Scientist: The target is the middle component of a three-component ABC system from Aeromonas.

Target sequence: MNISNYNNLGIYSLAISAVLEHKKEMTIAETLLVAPLITHNELLNHLARKTTNIYSADDLLLSKTSFFSNFSYRFSDSLVTSLNAIQFLQDMNYISYKEGKLKISELTPYHSDMGKRAKKIYQASKNIAAFLTTPTEYLYLNLRVEL

Starting minibinder: SFTFEEKLELVLAKARFKNVVEQYIDDPEGEEYIREAYERMKASVRYHLGDEGLKEVEDELKRIYEDGVEEYRRRNQ

Modelled complex:
Amino acid sequence: MNISNYNNLGIYSLAISAVLEHKKEMTIAETLLVAPLITHNELLNHLARKTTNIYSADDLLLSKTSFFSNFSYRFSDSLVTSLNAIQFLQDMNYISYKEGKLKISELTPYHSDMGKRAKKIYQASKNIAAFLTTPTEYLYLNLRVEL
Amino acid sequence: SFTFEEKLELVLAKARFKNVVEQYIDDPEGEEYIREAYERMKASVRYHLGDEGLKEVEDELKRIYEDGVEEYRRRNQ
Repeated sequence: MNISNYNNLGIYSLAISAVLEHKKEMTIAETLLVAPLITHNELLNHLARKTTNIYSADDLLLSKTSFFSNFSYRFSDSLVTSLNAIQFLQDMNYISYKEGKLKISELTPYHSDMGKRAKKIYQASKNIAAFLTTPTEYLYLNLRVEL
Repeated sequence: SFTFEEKLELVLAKARFKNVVEQYIDDPEGEEYIREAYERMKASVRYHLGDEGLKEVEDELKRIYEDGVEEYRRRNQ
């Protein structure tokens, strides 16, 4: 399979679990934002830098507006695969779902030989978790995800 | 009008049903499973979100169903 396809179930599963390692719990609505954040190369590269520190979504949304111009398309395009990734993680007992929240049950294994994309995702996961601490409805509004 | 959470649940219902159609598209009994899933999804939406919720998504659910059955029959002639 060509890794440039972006719709890889394994990649989305790794991203969700890596973000959960930092955020500890996420709603479905928050979880669904992970894949569209990682499928834009320049945004992912930015979030993966050691010098990037995200304390709120506002700074990122304003300073990197162009990285979000097609975010709603990326959200819609990733939706089914994201749901399958959540189901896969639950089936493997890597996460559990209780009272509207996903939580880590077991850490997923990560190895540096999983490729450049997986490495960047793990490097970006702390900043993605920080981005998602902004209230969810505000994020959907400003990311222009219309439900 | 629907709350944010209700709107999300409606979007997810449509996505989940679409995924179920893909799951069964090549199954020997897939047409029956797709039909059962269609009826169960409508019932689930009505139960959780009322008649108003079902009205909101029923046209799209029907479109997904009809497109799915058409594709199933095309693949399994």

Colleague: The structures and outcomes here are all model-based predictions, untested by experiment.

Scientist: The first step is F4Y. In the binder's first helix, F4 rests against the target's A29, T136, E137, Y140 and L147. How does the variant compare with our template, the starting design, in affinity?

Colleague: It is predicted to fall far short, so the template stays. No reliable bound arrangement emerges. Tyrosine adds only a hydroxyl, which may be costly to bury here.

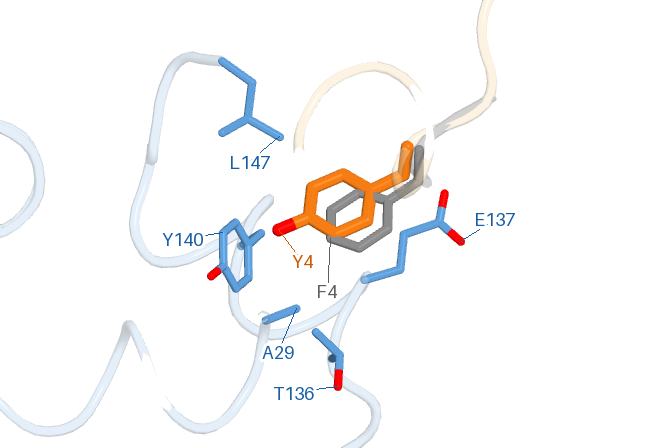
F4Y, with the old side chain in gray, the new one in orange, and target residues A29, T136, E137, Y140 and L147 in blue. Dashes in these pictures mark polar contacts in a single prediction; only those that persist from model to model count as bonds in the text.

Scientist: Further along that helix, A15 touches the target's L79. Gain, loss or no change from A15L?

Colleague: A large predicted loss. The binder cannot be placed with confidence, perhaps because leucine needs more room than alanine's methyl group occupies.

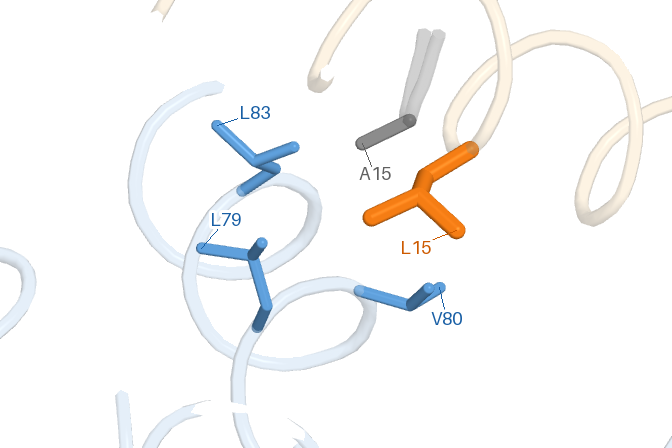
A15L beside target residues L79, V80 and L83.

Scientist: Judge A15F, which puts a ring at that same contact with L79: does binding drop?

Colleague: Yes, predicted binding drops steeply, and the docking is again uncertain. Phenylalanine is hydrophobic, but its bulk may hold the two helices apart.

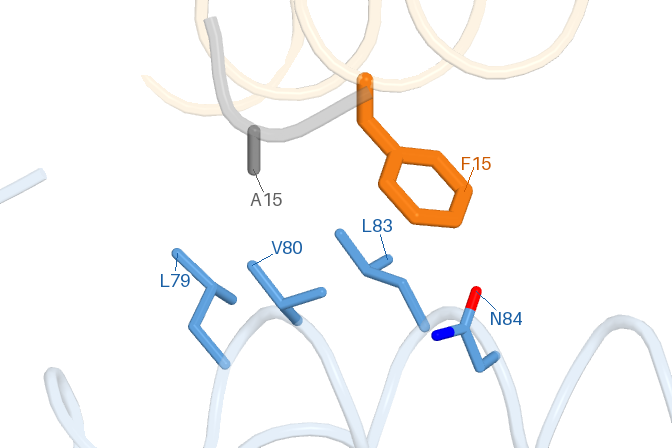
A15F with target residues L79, V80, L83 and N84.

Scientist: L12, also in the first helix, lies against the target's L83. Is binding worse or better with L12I?

Colleague: Much better in the prediction, and this becomes the template. I12 keeps L83 and also reaches the target's L32. Isoleucine is the same size as leucine but branches nearer the backbone, a shape that seems to fit these two leucines more snugly.

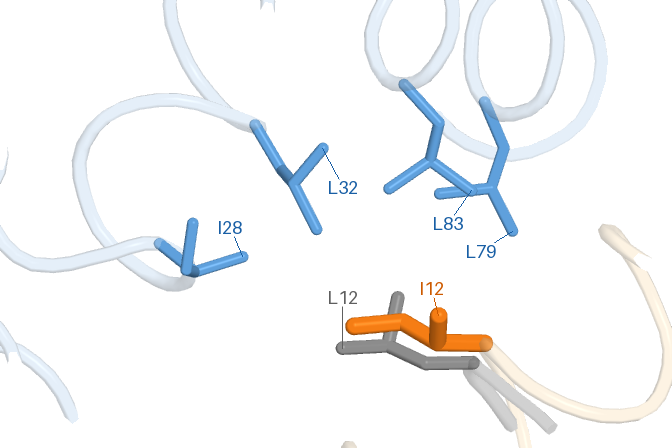
L12I among target residues I28, L32, L79 and L83.

Scientist: Back to the binder's F4 and its patch of A29, T136, E137, Y140 and L147. What happens to binding if we go with F4W?

Colleague: It is expected to be roughly unchanged, so F4 stays. W4 loses L147 but keeps the rest, while the binder's L8 picks up the target's Y140. A larger, mostly nonpolar ring apparently fits, with gains and losses balancing.

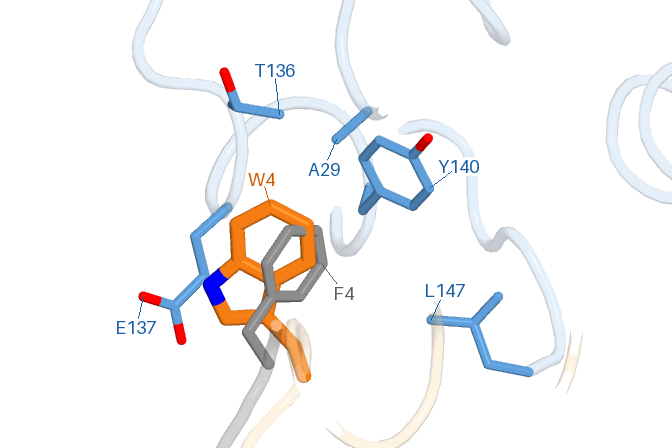
F4W with target residues A29, T136, E137, Y140 and L147.

Scientist: A15I replaces the alanine touching the target's L79. How does its affinity compare with the template's?

Colleague: Its computed affinity falls well below, with no dependable picture of the complex. The branching that suits position 12 probably crowds position 15.

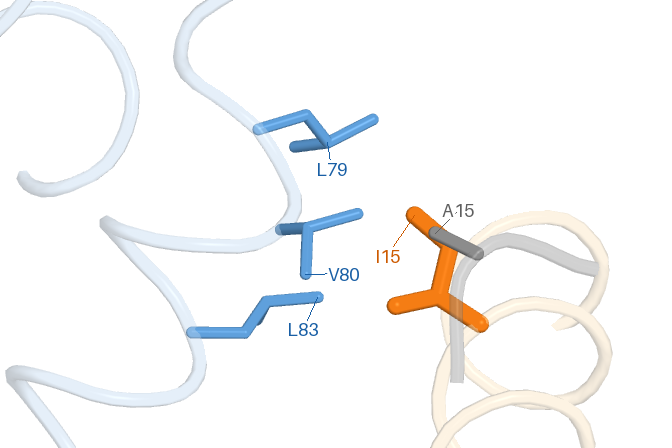
A15I beside target residues L79, V80 and L83.

Scientist: Y72, in the binder's third helix, has no lasting contact with the target. Gain, loss or no change from Y72W?

Colleague: A predicted gain, and W72 joins I12 in the template. The tryptophan makes no consistent contact either, so the interface doesn't explain the result.

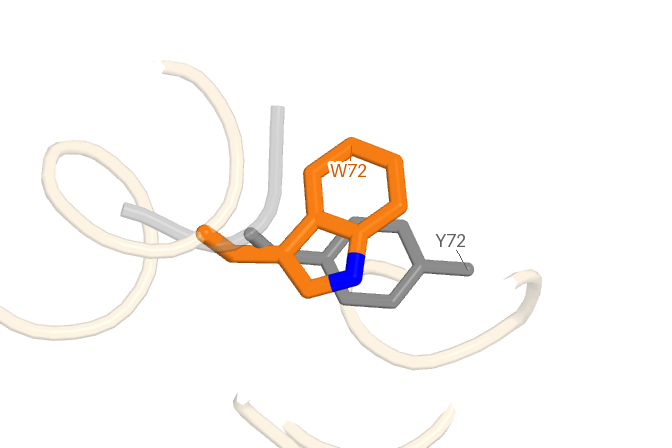
Y72W, with no target residue near enough to draw.

Scientist: Judge A15L on this template, where A15 still meets the target's L79: does binding drop?

Colleague: Yes, modelled binding drops sharply, and the binder again has no convincing placement. The substitutions elsewhere seem to create no extra room here.

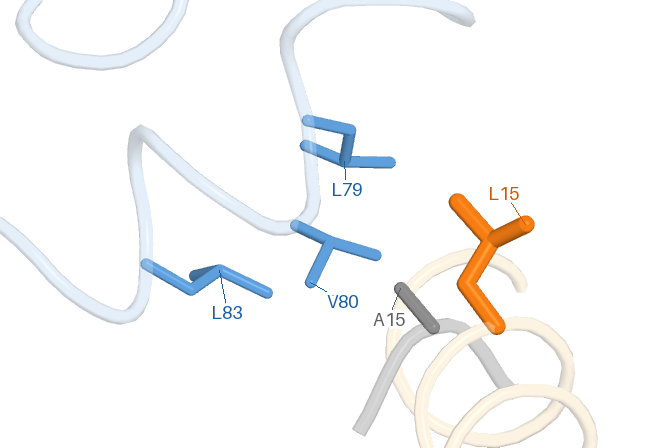
A15L near target residues L79, V80 and L83.

Scientist: The target residues around the binder's F4 include the acidic E137. Is binding worse or better with F4R?

Colleague: Far worse, by prediction. No trustworthy complex emerges to suggest a salt bridge. A flexible, charged side chain is probably a poor replacement for a ring beside the target's A29, Y140 and L147.

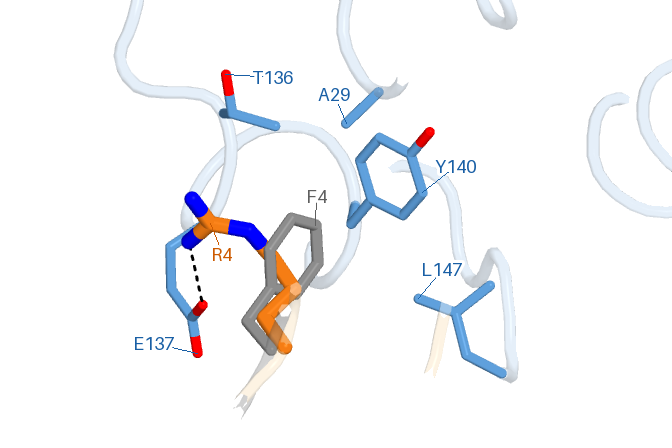
F4R with target residues A29, T136, E137, Y140 and L147.

Scientist: With F4 still covering that patch, what happens if we go with F4Y on the current template?

Colleague: Predicted binding gets weaker, so F4 remains. Y4 touches the target's E137, Y140 and L147 and hydrogen-bonds to the backbone of Y140 and V145, while the binder's L8 gains Y140. But the ring loses the target's A29 and T136. The hydrogen bonds may not repay that lost packing and the cost of stripping water from the hydroxyl.

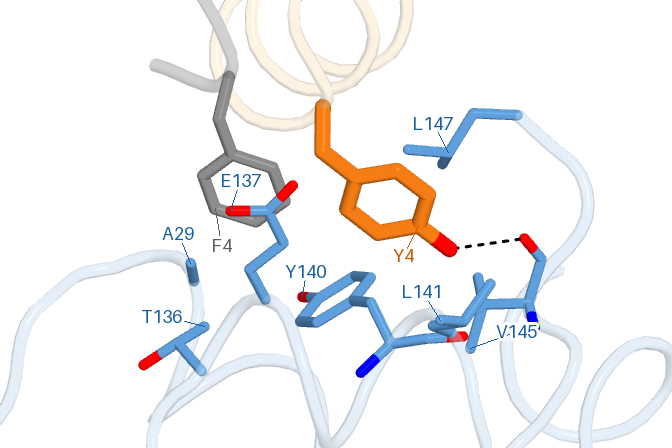
F4Y among target residues including A29, T136, Y140, V145 and L147.

Scientist: A15V is a more modest enlargement of the alanine against the target's L79. How does it compare with the template in affinity?

Colleague: It is predicted to trail far behind. V15 touches the target's L79 and V80, but the binder's I12 loses L32 and its N19 loses V80. Even valine seems to act as a wedge, gaining a local contact at its neighbors' expense.

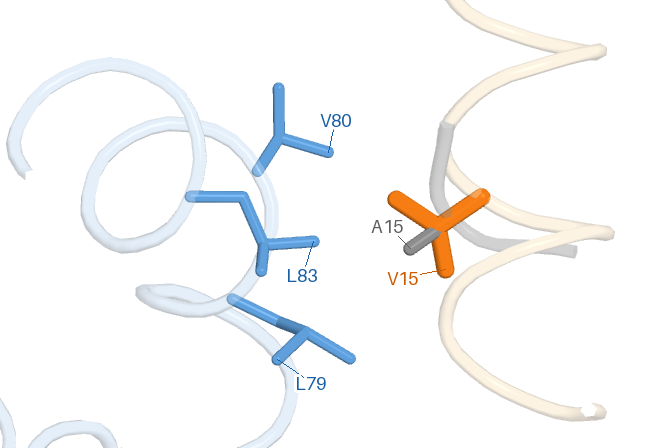
A15V beside target residues L79, V80 and L83.

Scientist: F4Q replaces the ring lying between the target's A29, T136, E137, Y140 and L147. Gain, loss or no change?

Colleague: A heavy loss in computed binding. Q4 retains only E137, suggesting that a polar amide cannot supply the broad nonpolar face this patch favors.

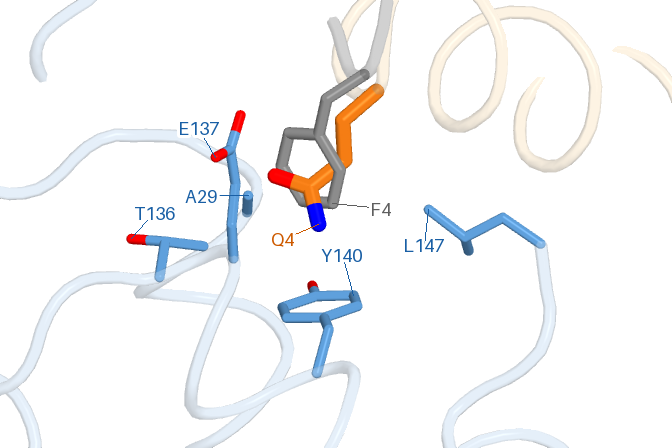
F4Q with target residues A29, T136, E137, Y140 and L147.

Scientist: N19, in the template's first helix, leans on the target's V80. Judge N19G: does binding drop?

Colleague: No, it is predicted to climb, and G19 enters the template alongside I12 and W72. Glycine only grazes V80, so its own packing doesn't explain the gain. Removing a polar amide from beside a hydrophobic residue might help, but that is conjecture.

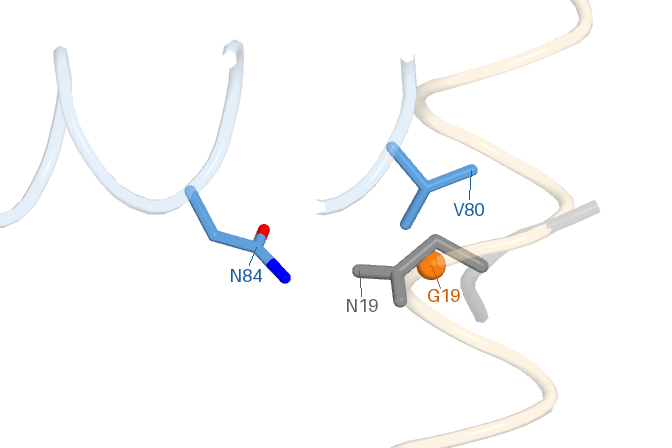
N19G with target residues V80 and N84.

Scientist: A turn further along, the binder's E22 just brushes the target's V80. Is binding worse or better with E22M?

Colleague: Neither; modelled binding is about the same, and E22 stays. M22 hardly reaches V80 either, so this position is probably too peripheral for a hydrophobic side chain to pay off.

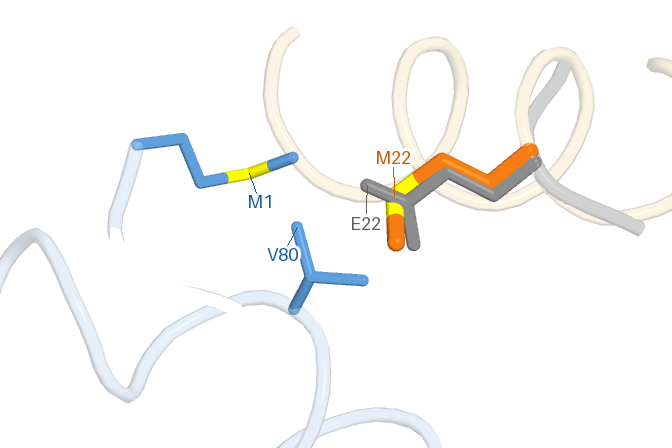
E22M with target residues M1 and V80.

Scientist: F4 still sits against the target's A29, T136, E137, Y140 and L147. What happens if we go with F4H?

Colleague: Expected binding gets much weaker. H4 holds E137, Y140 and L147 but gives up A29 and T136. Aromaticity alone seems insufficient when the ring is smaller and more polar.

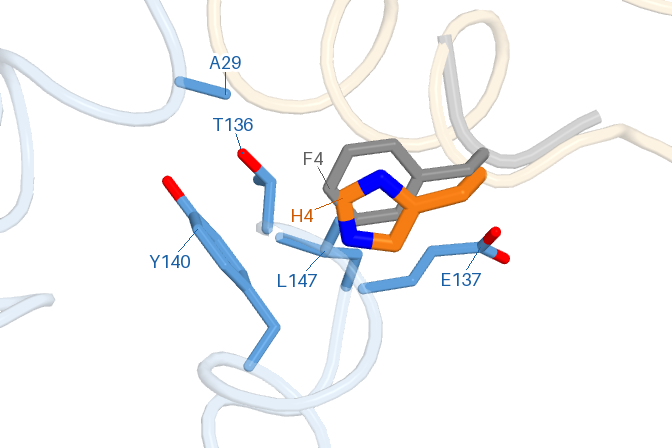
F4H with target residues A29, T136, E137, Y140 and L147.

Scientist: A37, in the binder's second helix, makes no persistent target contact. How does A37G compare with the template in affinity?

Colleague: It matches closely in the prediction and isn't carried forward. G37 doesn't engage the target either, which fits a position outside the interface.

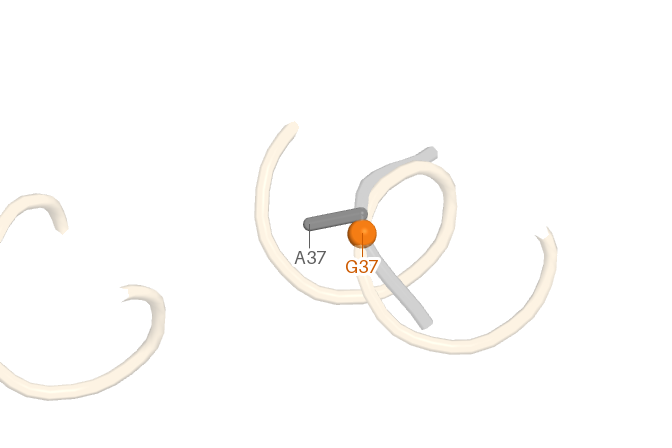
A37G, with no target residue close enough to show.

Scientist: Which design comes out best overall?

Colleague: The one carrying L12I, N19G and Y72W. It has a confidently modelled interface and is predicted to bind far better than the start.

Its sequence: SFTFEEKLELVIAKARFKGVVEQYIDDPEGEEYIREAYERMKASVRYHLGDEGLKEVEDELKRIYEDGVEEWRRRNQ

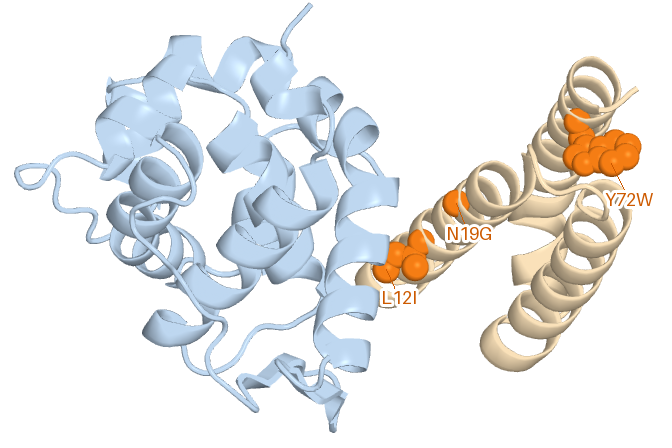
The whole final complex, with the target in pale blue, the binder in pale orange, and the substitutions L12I, N19G and Y72W as orange spheres.

Scientist: So what does this target want from a binder?

Colleague: The predictions favor a closely fitted, largely hydrophobic face on the binder's first helix. At one end, F4 covers the target's A29, T136, E137, Y140 and the loop residue L147. The binder's K7, L8 and V11 also gather around L147, with L8 reaching A29. Further along, binder residues I12, A15, R16 and K18 meet the target's helices: I12 against L32 and L83, A15 against L79, R16 against L83, and K18 against V80.

Position 4 does best with a large, mostly nonpolar ring, either phenylalanine or tryptophan. Position 12 prefers isoleucine to leucine, and position 15 prefers alanine to every larger residue tried. Glycine at 19 and tryptophan at 72 are also favored, for reasons the contacts leave open.

The predictions argue against added bulk at 15, even valine, and against tyrosine, histidine, glutamine or arginine at 4. At both positions, a new contact or hydrogen bond appears to be a poor trade when it displaces packing that already fits.